Student: What surface does this antibody Fv cover on its target?

Tutor: A mostly helical face of the addiction module toxin RelE from Rhodospirillales, where a helix near the N-terminus and another near the C-terminus flank some strand residues.

Student: Here is the target: MTIVETRAFISRAADLMDEDDRDALKTMLAADPECGAVMRGTGGVRKVRVALQGRGKSGGARVVYYYRNEAMPLFLLTVFAKTEKDNLSRAERNDLAALVQVLVDTYGKRP

And the starting design: VH: QVQLVQSGAEVKKPGASVKVSCKAFGYTFTIHETHWVRQAPGQGLEWVGWIFSLFGLINYAQKFQGRVTMTRDTSISTAYMELSRLRSDDTAVYYCARDNVIINALDIWGQGTMVTVSS VL: DIQMTQSPSSVSASVGDRVTIACRASESVGNSLNWYQQRPGKAPQLLIYAASSLYSGVPSRFSGSGSGTDFTLTINSLQPEDFATYYCQQDVTAIDTFGGGTKLEIK

Structure prediction before any mutation:
């Protein structure tokens, strides 16, 4: 399985996750890429909770990712701390749907 | 057509501020990063920072931290860069550019905005 | 920050020549390296992304190679429109860094 990190994910993960947290995330998603819940109105973008062992006591984060099938990469789109943001707005969900369409058009139509 | 159109040239005195705009056409502005890159006369390219509207992310080069502010207005697909406490070595052409979320490269550039700082 | 060093700083060549431009990173950037062309008085334009991928619409005489710390841009059979300045840029982190540029002049 190929996992692609966007620059938005890299930027946020640098603040929230150590290397062990990032490795654990990738291992979890490789084993079960559909483990996150699909967010309505996003065209299939998923959200999954992860524990942050490197962040301290009550750290938790939500990883936002897109996975369609094994014919294209799994995309890590962003991560935010549980205390920062609980839900995406309707505008953000619409933008995620537009992003998904770009990903599908680029990777899903390859011969 | 996909393009970035920047505001016009500015002449400023030392100590002032300048705000440059960058309007996106032909693509979904919020799902791509917008970068700012400057070029002093006869010099190379210098990265200033980027803004990513979808997740509210901003990163600045260390050199500009504390003097630069990047904002956007998603309703008009426009990014802004404001540079304060201007000095003569801030004289440069300021470019905005789209970092394409798929390829991670600056694939669309604005025409550039000349900012001249002189006493 | 990752430092990007380009060499040479300038090169003189004739139409039809083959030119190679080098870029070195102070630490590994994997294949996260892009190349841009800037003609005098114009904005830069993307040529190569991900070290070796040719951007859409860019002539096939341009090619990129390398990984880790050492990268090259090669231009086969120079054309008059290729006389410009070339920049490398790393994007492996959330902070971008450009090389100092290589000016390609007509001999």
């Amino acid at each position: 399985m190929t996992i692609v990190e966007t620059r938005a994910f890299i930027s946020r993960a640098a603040d929230l996750m150590d290397e062990d947290d990032r490795d654990a995330l990738k291992t979890m998603l490789a084993a079960d890429p559909e483990c996150g819940a699909v967010m309505r109105g996003t065209g299939g973008v998923r959200k999954v909770r992860v524990a942050l062992q490197g962040r301290g006591k009550s750290g938790g984060a939500r990883v936002v990712y897109y996975y369609r099938n094994e014919a294209m990469p799994l995309f890590l789109l962003t991560v935010f701390a549980k205390t920062e943001k609980d839900n995406l707005s309707r505008a953000e969900r619409n933008d995620l749907a537009a992003l998904v369409q770009v990903l599908v058009d680029t990777y899903g139509k390859r011969p | 057509q996909v393009q970035l159109v920047q505001s016009g040239a500015e002449v400023k005195k030392p100590g002032a501020s300048v705000k440059v705009s960058c309007k996106a056409f032909g693509y979904t502005f919020t799902i791509h990063e917008t970068h700012w890159v400057r070029q002093a006369p006869g010099q190379g390219l210098e990265w200033v920072g980027w803004i990513f509207s979808l997740f509210g992310l901003i990163n600045y080069a260390q050199k500009f931290q504390g003097r630069v502010t990047m904002t956007r207005d998603t309703s008009i697909s426009t990014a802004y860069m404001e540079l304060s406490r201007l000095r003569s070595d801030d004289t440069a052409v300021y470019y905005c550019a789209r970092d394409n979320v798929i390829i991670n490269a600056l694939d669309i550039w604005g025409q550039g905005t000349m900012v001249t700082v002189s006493s | 920050d990752i430092q990007m060093t380009q060499s040479p700083s300038s090169v003189s060549a004739s139409v039809g020549d083959r030119v190679t431009i080098a870029c070195r990173a102070s630490e590994s950037v994997g294949n996260s390296l892009n190349w841009y062309q800037q003609r005098p008085g114009k904005a830069p334009q993307l040529l190569i992304y991900a070290a070796s991928s040719l951007y859409s619409g860019v002539p096939s005489r341009f090619s990129g190679s390398g990984s880790g710390t050492d990268f090259t841009l090669t231009i086969n059979s120079l054309q008059p429109e290729d006389f410009a300045t070339y920049y490398c840029q790393q994007d492996v982190t959330a902070i971008d860094t450009f090389g100092g540029g290589t000016k390609l002049e007509i001999k």

How should I read the results?

Tutor: Every structure and outcome is computed, with each edit's effect inferred from a predicted interface rather than measured. Numbering is sequential along each chain. Antibody residues are marked heavy or light, and each round builds on the best design so far.

Student: I'm worried heavy T30V + F55L might wreck binding. Should I be?

Tutor: Yes, binding is predicted to worsen greatly. Heavy T30 normally hydrogen-bonds to target D95, while heavy F55 rests against target A8, L77, T78 and L96. With both hydroxyl and ring gone, the antibody has no reliable placement; either loss could be responsible.

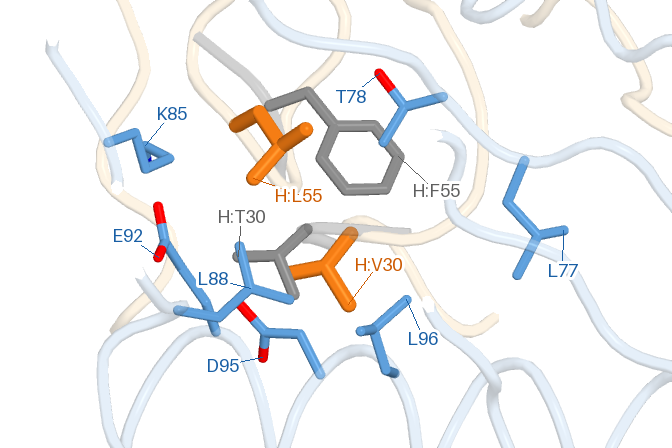
Heavy T30V + F55L near target T78, D95 and L96, with old side chains gray, new ones orange and target residues blue. Dashes in these pictures mark polar contacts in a single prediction; the text counts only contacts that most of the models share.

Student: True or false: heavy S53A + light D91T binds less tightly than the start.

Tutor: False; predicted binding is roughly equal, so the start stays. Heavy 53 makes no lasting contact either way. Backbone hydrogen bonds from light 91 and T93 to target R7 disappear, apparently at little cost.

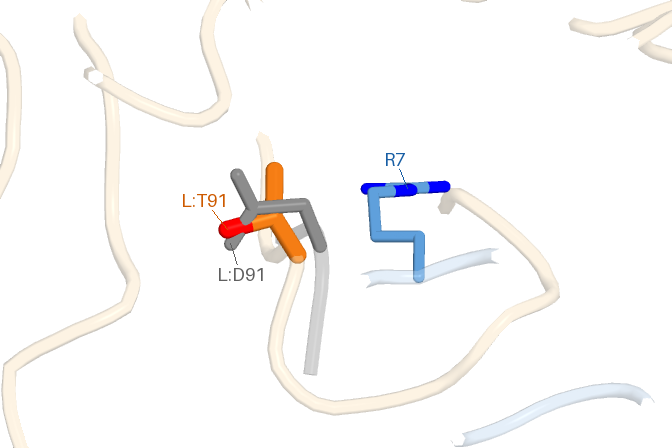
Light D91T beside target R7.

Student: Is complex formation favoured or disfavoured by heavy H35W + light A94E?

Tutor: Strongly disfavoured, in the prediction. Heavy H35 originally grazes target R7, and light A94 sits against target S11. Larger side chains may crowd this helix, but the variant's placement is too uncertain to tell.

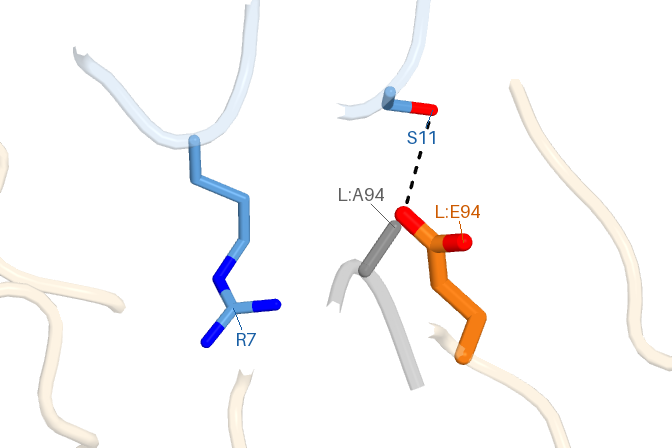
Light A94E near target R7 and S11.

Student: I'm tempted to drop heavy L57Y + I102L. Would I miss a better binder?

Tutor: No, drop it; predicted binding declines sharply. Heavy L57 lies against target A8 and R12, and heavy I102 against target V102, L103, T106 and Y107. No dependable structure shows which replacement fits badly.

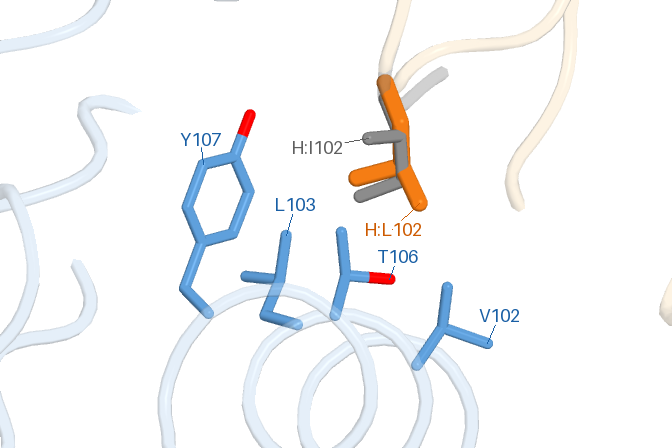
Heavy I102L near target V102, L103, T106 and Y107.

Student: What's the binding outcome of heavy T30L + D99K?

Tutor: A large predicted reduction. Leucine cannot make heavy T30's side-chain hydrogen bonds, and heavy D99's salt bridge to target R7 gives way to a like charge. Repulsion is plausible, though the new arrangement is unresolved.

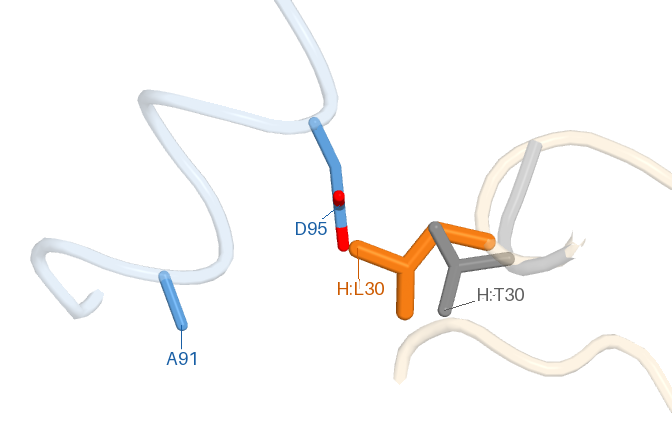
Heavy T30L, laid onto the earlier design's pose, near target A91 and D95.

Student: Should I worry that heavy L54Q + F55W harms binding?

Tutor: Yes, binding is predicted to be far worse. Heavy L54 lies along target E92, D95 and L96, next to heavy F55. Added polarity or bulk may spoil this hydrophobic CDR-H2 tip, but no trustworthy pose emerges.

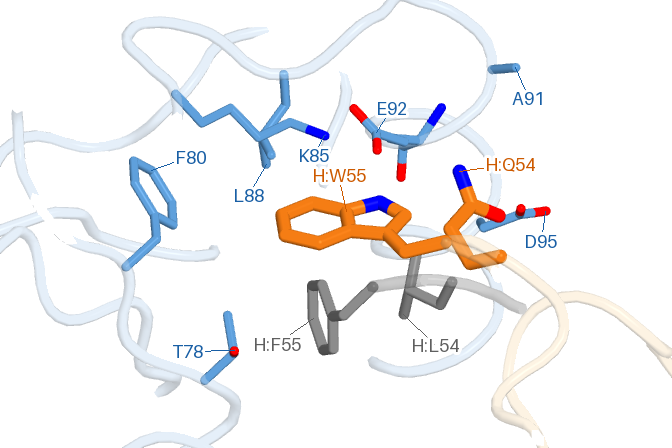
Heavy L54Q + F55W, laid onto the earlier design's pose, near target T78, E92 and D95.

Student: True or false: heavy G56S + I102V binds less tightly than the best design so far.

Tutor: False; it is predicted to bind more tightly, and both edits carry forward. Heavy 56 has no steady contact before or after. The smaller heavy V102 retains target T106 and Y107, while heavy I31 gains target A98. These shifts don't clearly explain the gain.

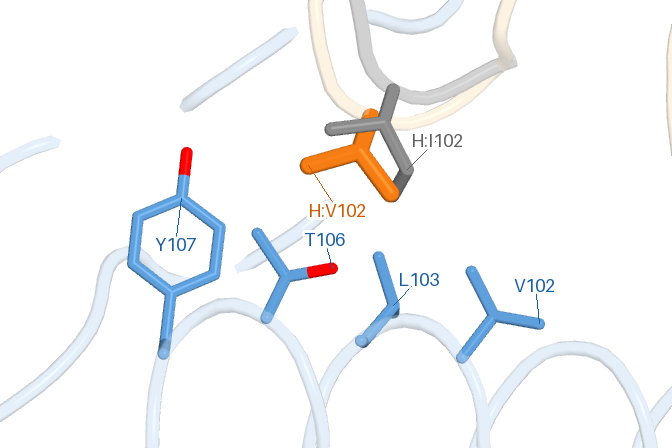
Heavy I102V beside target V102, L103, T106 and Y107.

Student: Does heavy I31F + light D91Q favour or disfavour the complex?

Tutor: The modelled complex is heavily disfavoured. Heavy F31 keeps target A98, L99 and V102 but loses D95, which also loses its hydrogen bond from heavy T30. Light Q91 touches target R7 without the former backbone hydrogen bond. Either site could contribute.

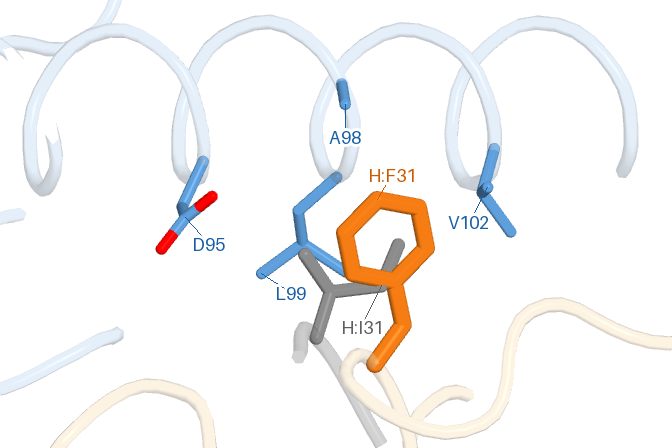
Heavy I31F beside target D95, A98, L99 and V102.

Student: Would skipping heavy W50P + F55L mean missing a better binder?

Tutor: No, predicted binding declines. Proline gives up heavy W50's contact with target S11, and heavy 55 moves from target A8, T78 and L96 to K85, L88 and E92. Both rings may help seat the loop, though neither is tested alone.

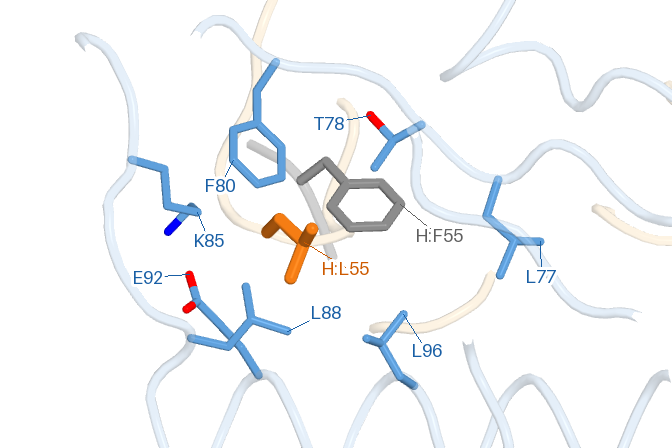
Heavy F55L among target T78, K85, L88, E92 and L96.

Student: What does heavy T30Y + L54Y do to binding?

Tutor: It causes a steep predicted reduction. Heavy T30 and L54 both meet target D95, where two tyrosines may not fit. That remains a guess without a credible pose.

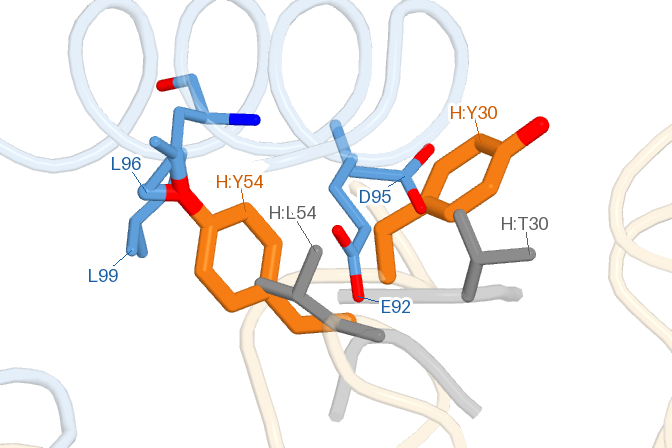
Heavy T30Y + L54Y near target E92, D95, L96 and L99.

Student: I'm worried about heavy L57I + light V92Y. Should I be?

Tutor: No, it is expected to enhance binding, and both edits are kept. Heavy 57 still meets target A8 and R12, and light 92 still skims target I10. Elsewhere, heavy N104 gains a hydrogen bond to target E5's backbone and heavy W50 reaches target R7, perhaps outweighing heavy E33's lost salt bridge to that arginine.

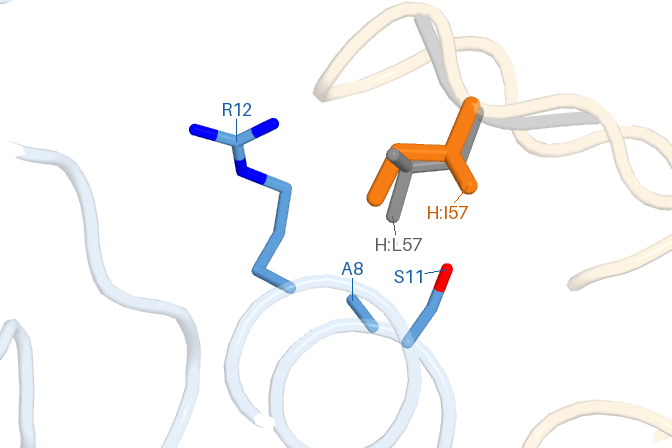
Heavy L57I beside target A8, S11 and R12.

Student: True or false: light Y92V + I95L binds less tightly than that design.

Tutor: True, it is predicted to bind less tightly. Light 92 and 95 only brush target I10 and R7 respectively, before and after, and heavy E33 even regains its salt bridge. The contacts don't explain the decline.

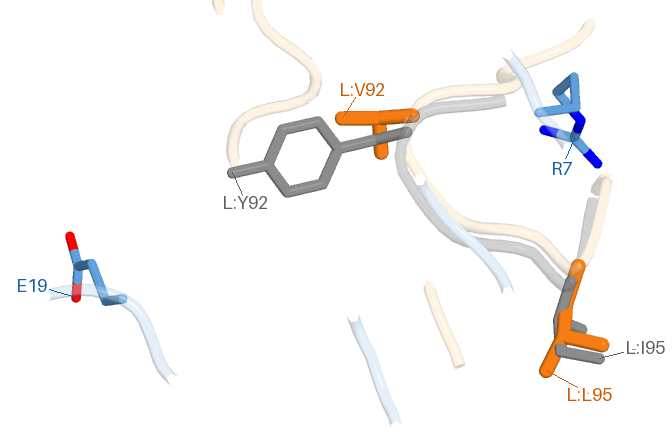
Light Y92V + I95L with target R7 and E19.

Student: Is complex formation favoured by light D91T + Y92A?

Tutor: Favoured, by prediction, making this the best design so far. Light 91 stays against target R7 but loses its backbone hydrogen bond, as does light A94. Light 92 remains marginal at target I10. No new contact accounts for the improvement.

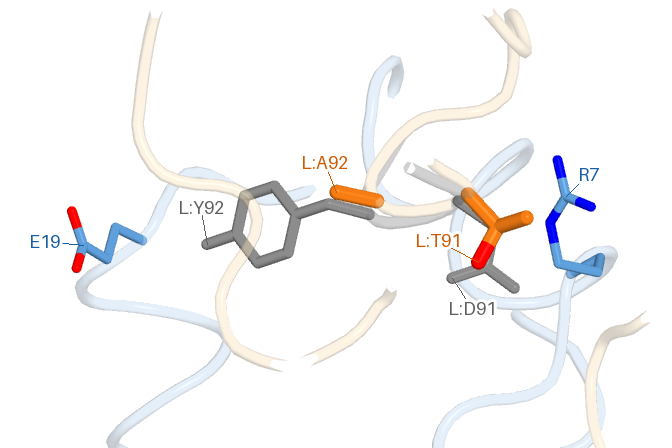
Light D91T + Y92A with target R7 and E19.

Student: If I drop heavy F52L + S53A, do I miss a better binder?

Tutor: Yes, keep both edits; predicted binding improves. Heavy 52 eases away from target A8, heavy 53 still lacks steady contact, and heavy F55 gains target E92. The loop may settle better without the ring at heavy 52, since heavy S53A was earlier part of a neutral pair.

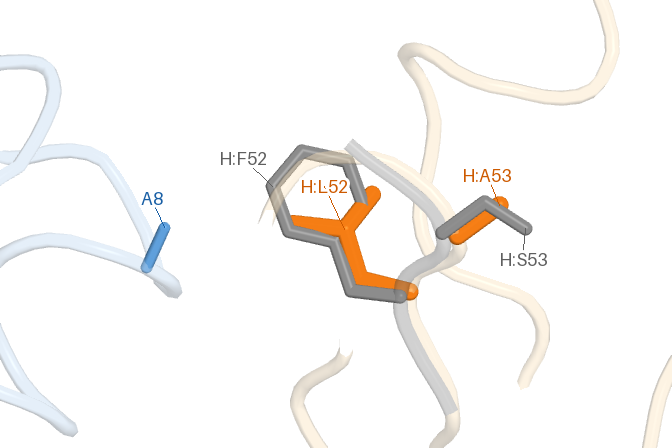
Heavy F52L + S53A near target A8.

Student: What's the outcome of heavy I57W + light T91W?

Tutor: A large drop in predicted binding. Heavy 57 trades target A8 for F80, and light 91 adds target I10. Meanwhile heavy F55 leaves target A8, and hydrogen bonds from heavy N59 to target S11 and light T93 to target R7 vanish. The tryptophans seem to displace their neighbours.

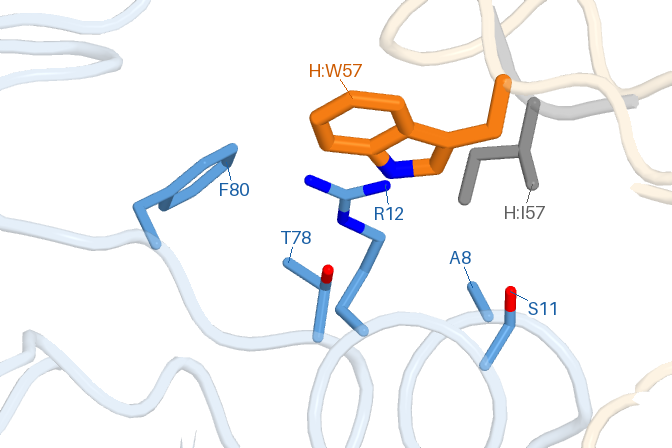
Heavy I57W near target A8, S11, R12 and F80.

Student: Might heavy D99N + light N31T wreck binding?

Tutor: No, predicted binding hardly moves, and the edits are not kept. Light 31 has no lasting contact either way. Heavy N99 loses the salt bridge to target R7, so that charge looks dispensable, perhaps because light D96 also pairs with the arginine.

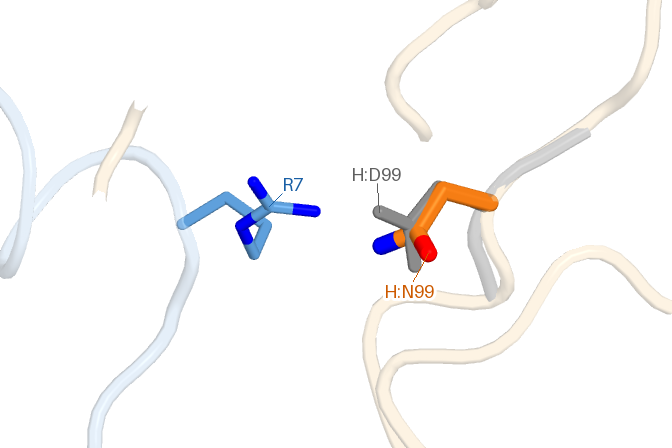
Heavy D99N beside target R7.

Student: True or false: heavy I57L + V102L binds less tightly than the best design so far.

Tutor: False; computed binding is about equal, so nothing changes. Heavy 57 keeps target A8 and R12, and heavy L102 adds target V102 to L103 and T106. This tolerance suggests tyrosine was the trouble in heavy L57Y + I102L, although the background differs.

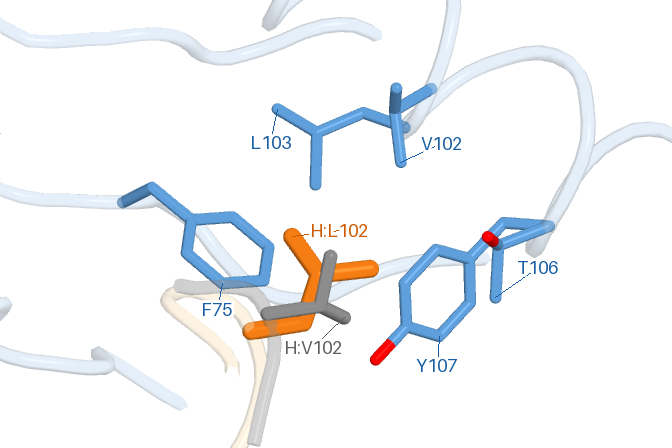
Heavy V102L near target V102, L103 and T106.

Student: Is the complex favoured or disfavoured by heavy L52G + V101F?

Tutor: Disfavoured, as modelled. Heavy 52 loses its slight touch on target A8. Heavy 101 keeps target L99 but exchanges T6 for V102 and L103, while heavy E33 and F55 lose target R7 and E92 respectively. Glycine's flexibility or phenylalanine's bulk could be responsible.

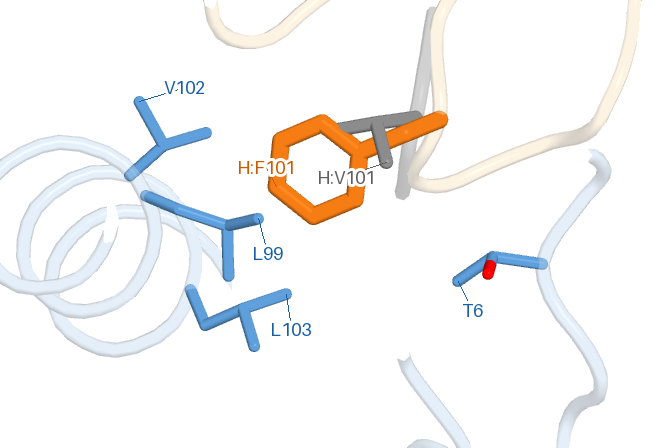
Heavy V101F among target T6, L99, V102 and L103.

Student: Which design ranks highest overall?

Tutor: The one with heavy F52L + S53A + G56S + L57I + I102V and light D91T + V92A, predicted to bind far better than the start, with a confidently modelled interface: VH: QVQLVQSGAEVKKPGASVKVSCKAFGYTFTIHETHWVRQAPGQGLEWVGWILALFSIINYAQKFQGRVTMTRDTSISTAYMELSRLRSDDTAVYYCARDNVVINALDIWGQGTMVTVSS VL: DIQMTQSPSSVSASVGDRVTIACRASESVGNSLNWYQQRPGKAPQLLIYAASSLYSGVPSRFSGSGSGTDFTLTINSLQPEDFATYYCQQTATAIDTFGGGTKLEIK

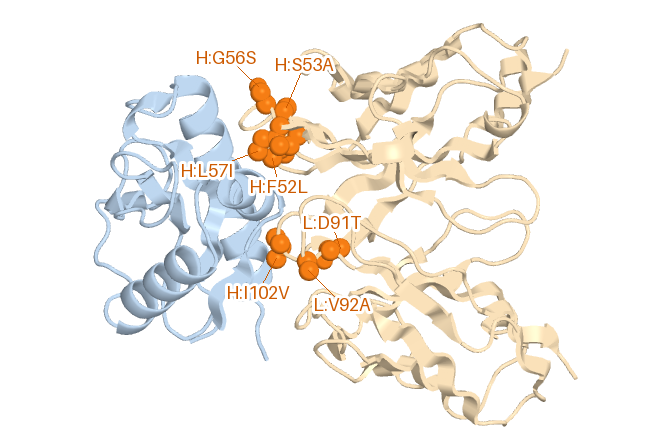
The whole final complex, with the target pale blue, the binder pale orange and side chains that differ from the start as orange spheres.

Student: So what does this target want from a binder?

Tutor: The predictions favour surrounding target R7 with heavy E33, W50 and N104 and light T91, with salt bridges from light D96 and heavy D99. Neutral asparagine seems acceptable at heavy 99; lysine probably isn't. Target S11 takes a hydrogen bond from heavy N59 and a small neighbour at light 94.

Along the target's C-terminal helix, they favour heavy T30's hydrogen bond to target D95 and aliphatic side chains at heavy 31, 54, 101 and 102. Phenylalanine at heavy 55 spans target A8, T78 and E92, with leucine at heavy 52 and isoleucine or leucine at heavy 57.

They disfavour variants that replace heavy T30 or F55, or put aromatic rings at heavy 31, 35, 54, 57 or 101. Because the edits come in pairs, each single-position preference remains an inference.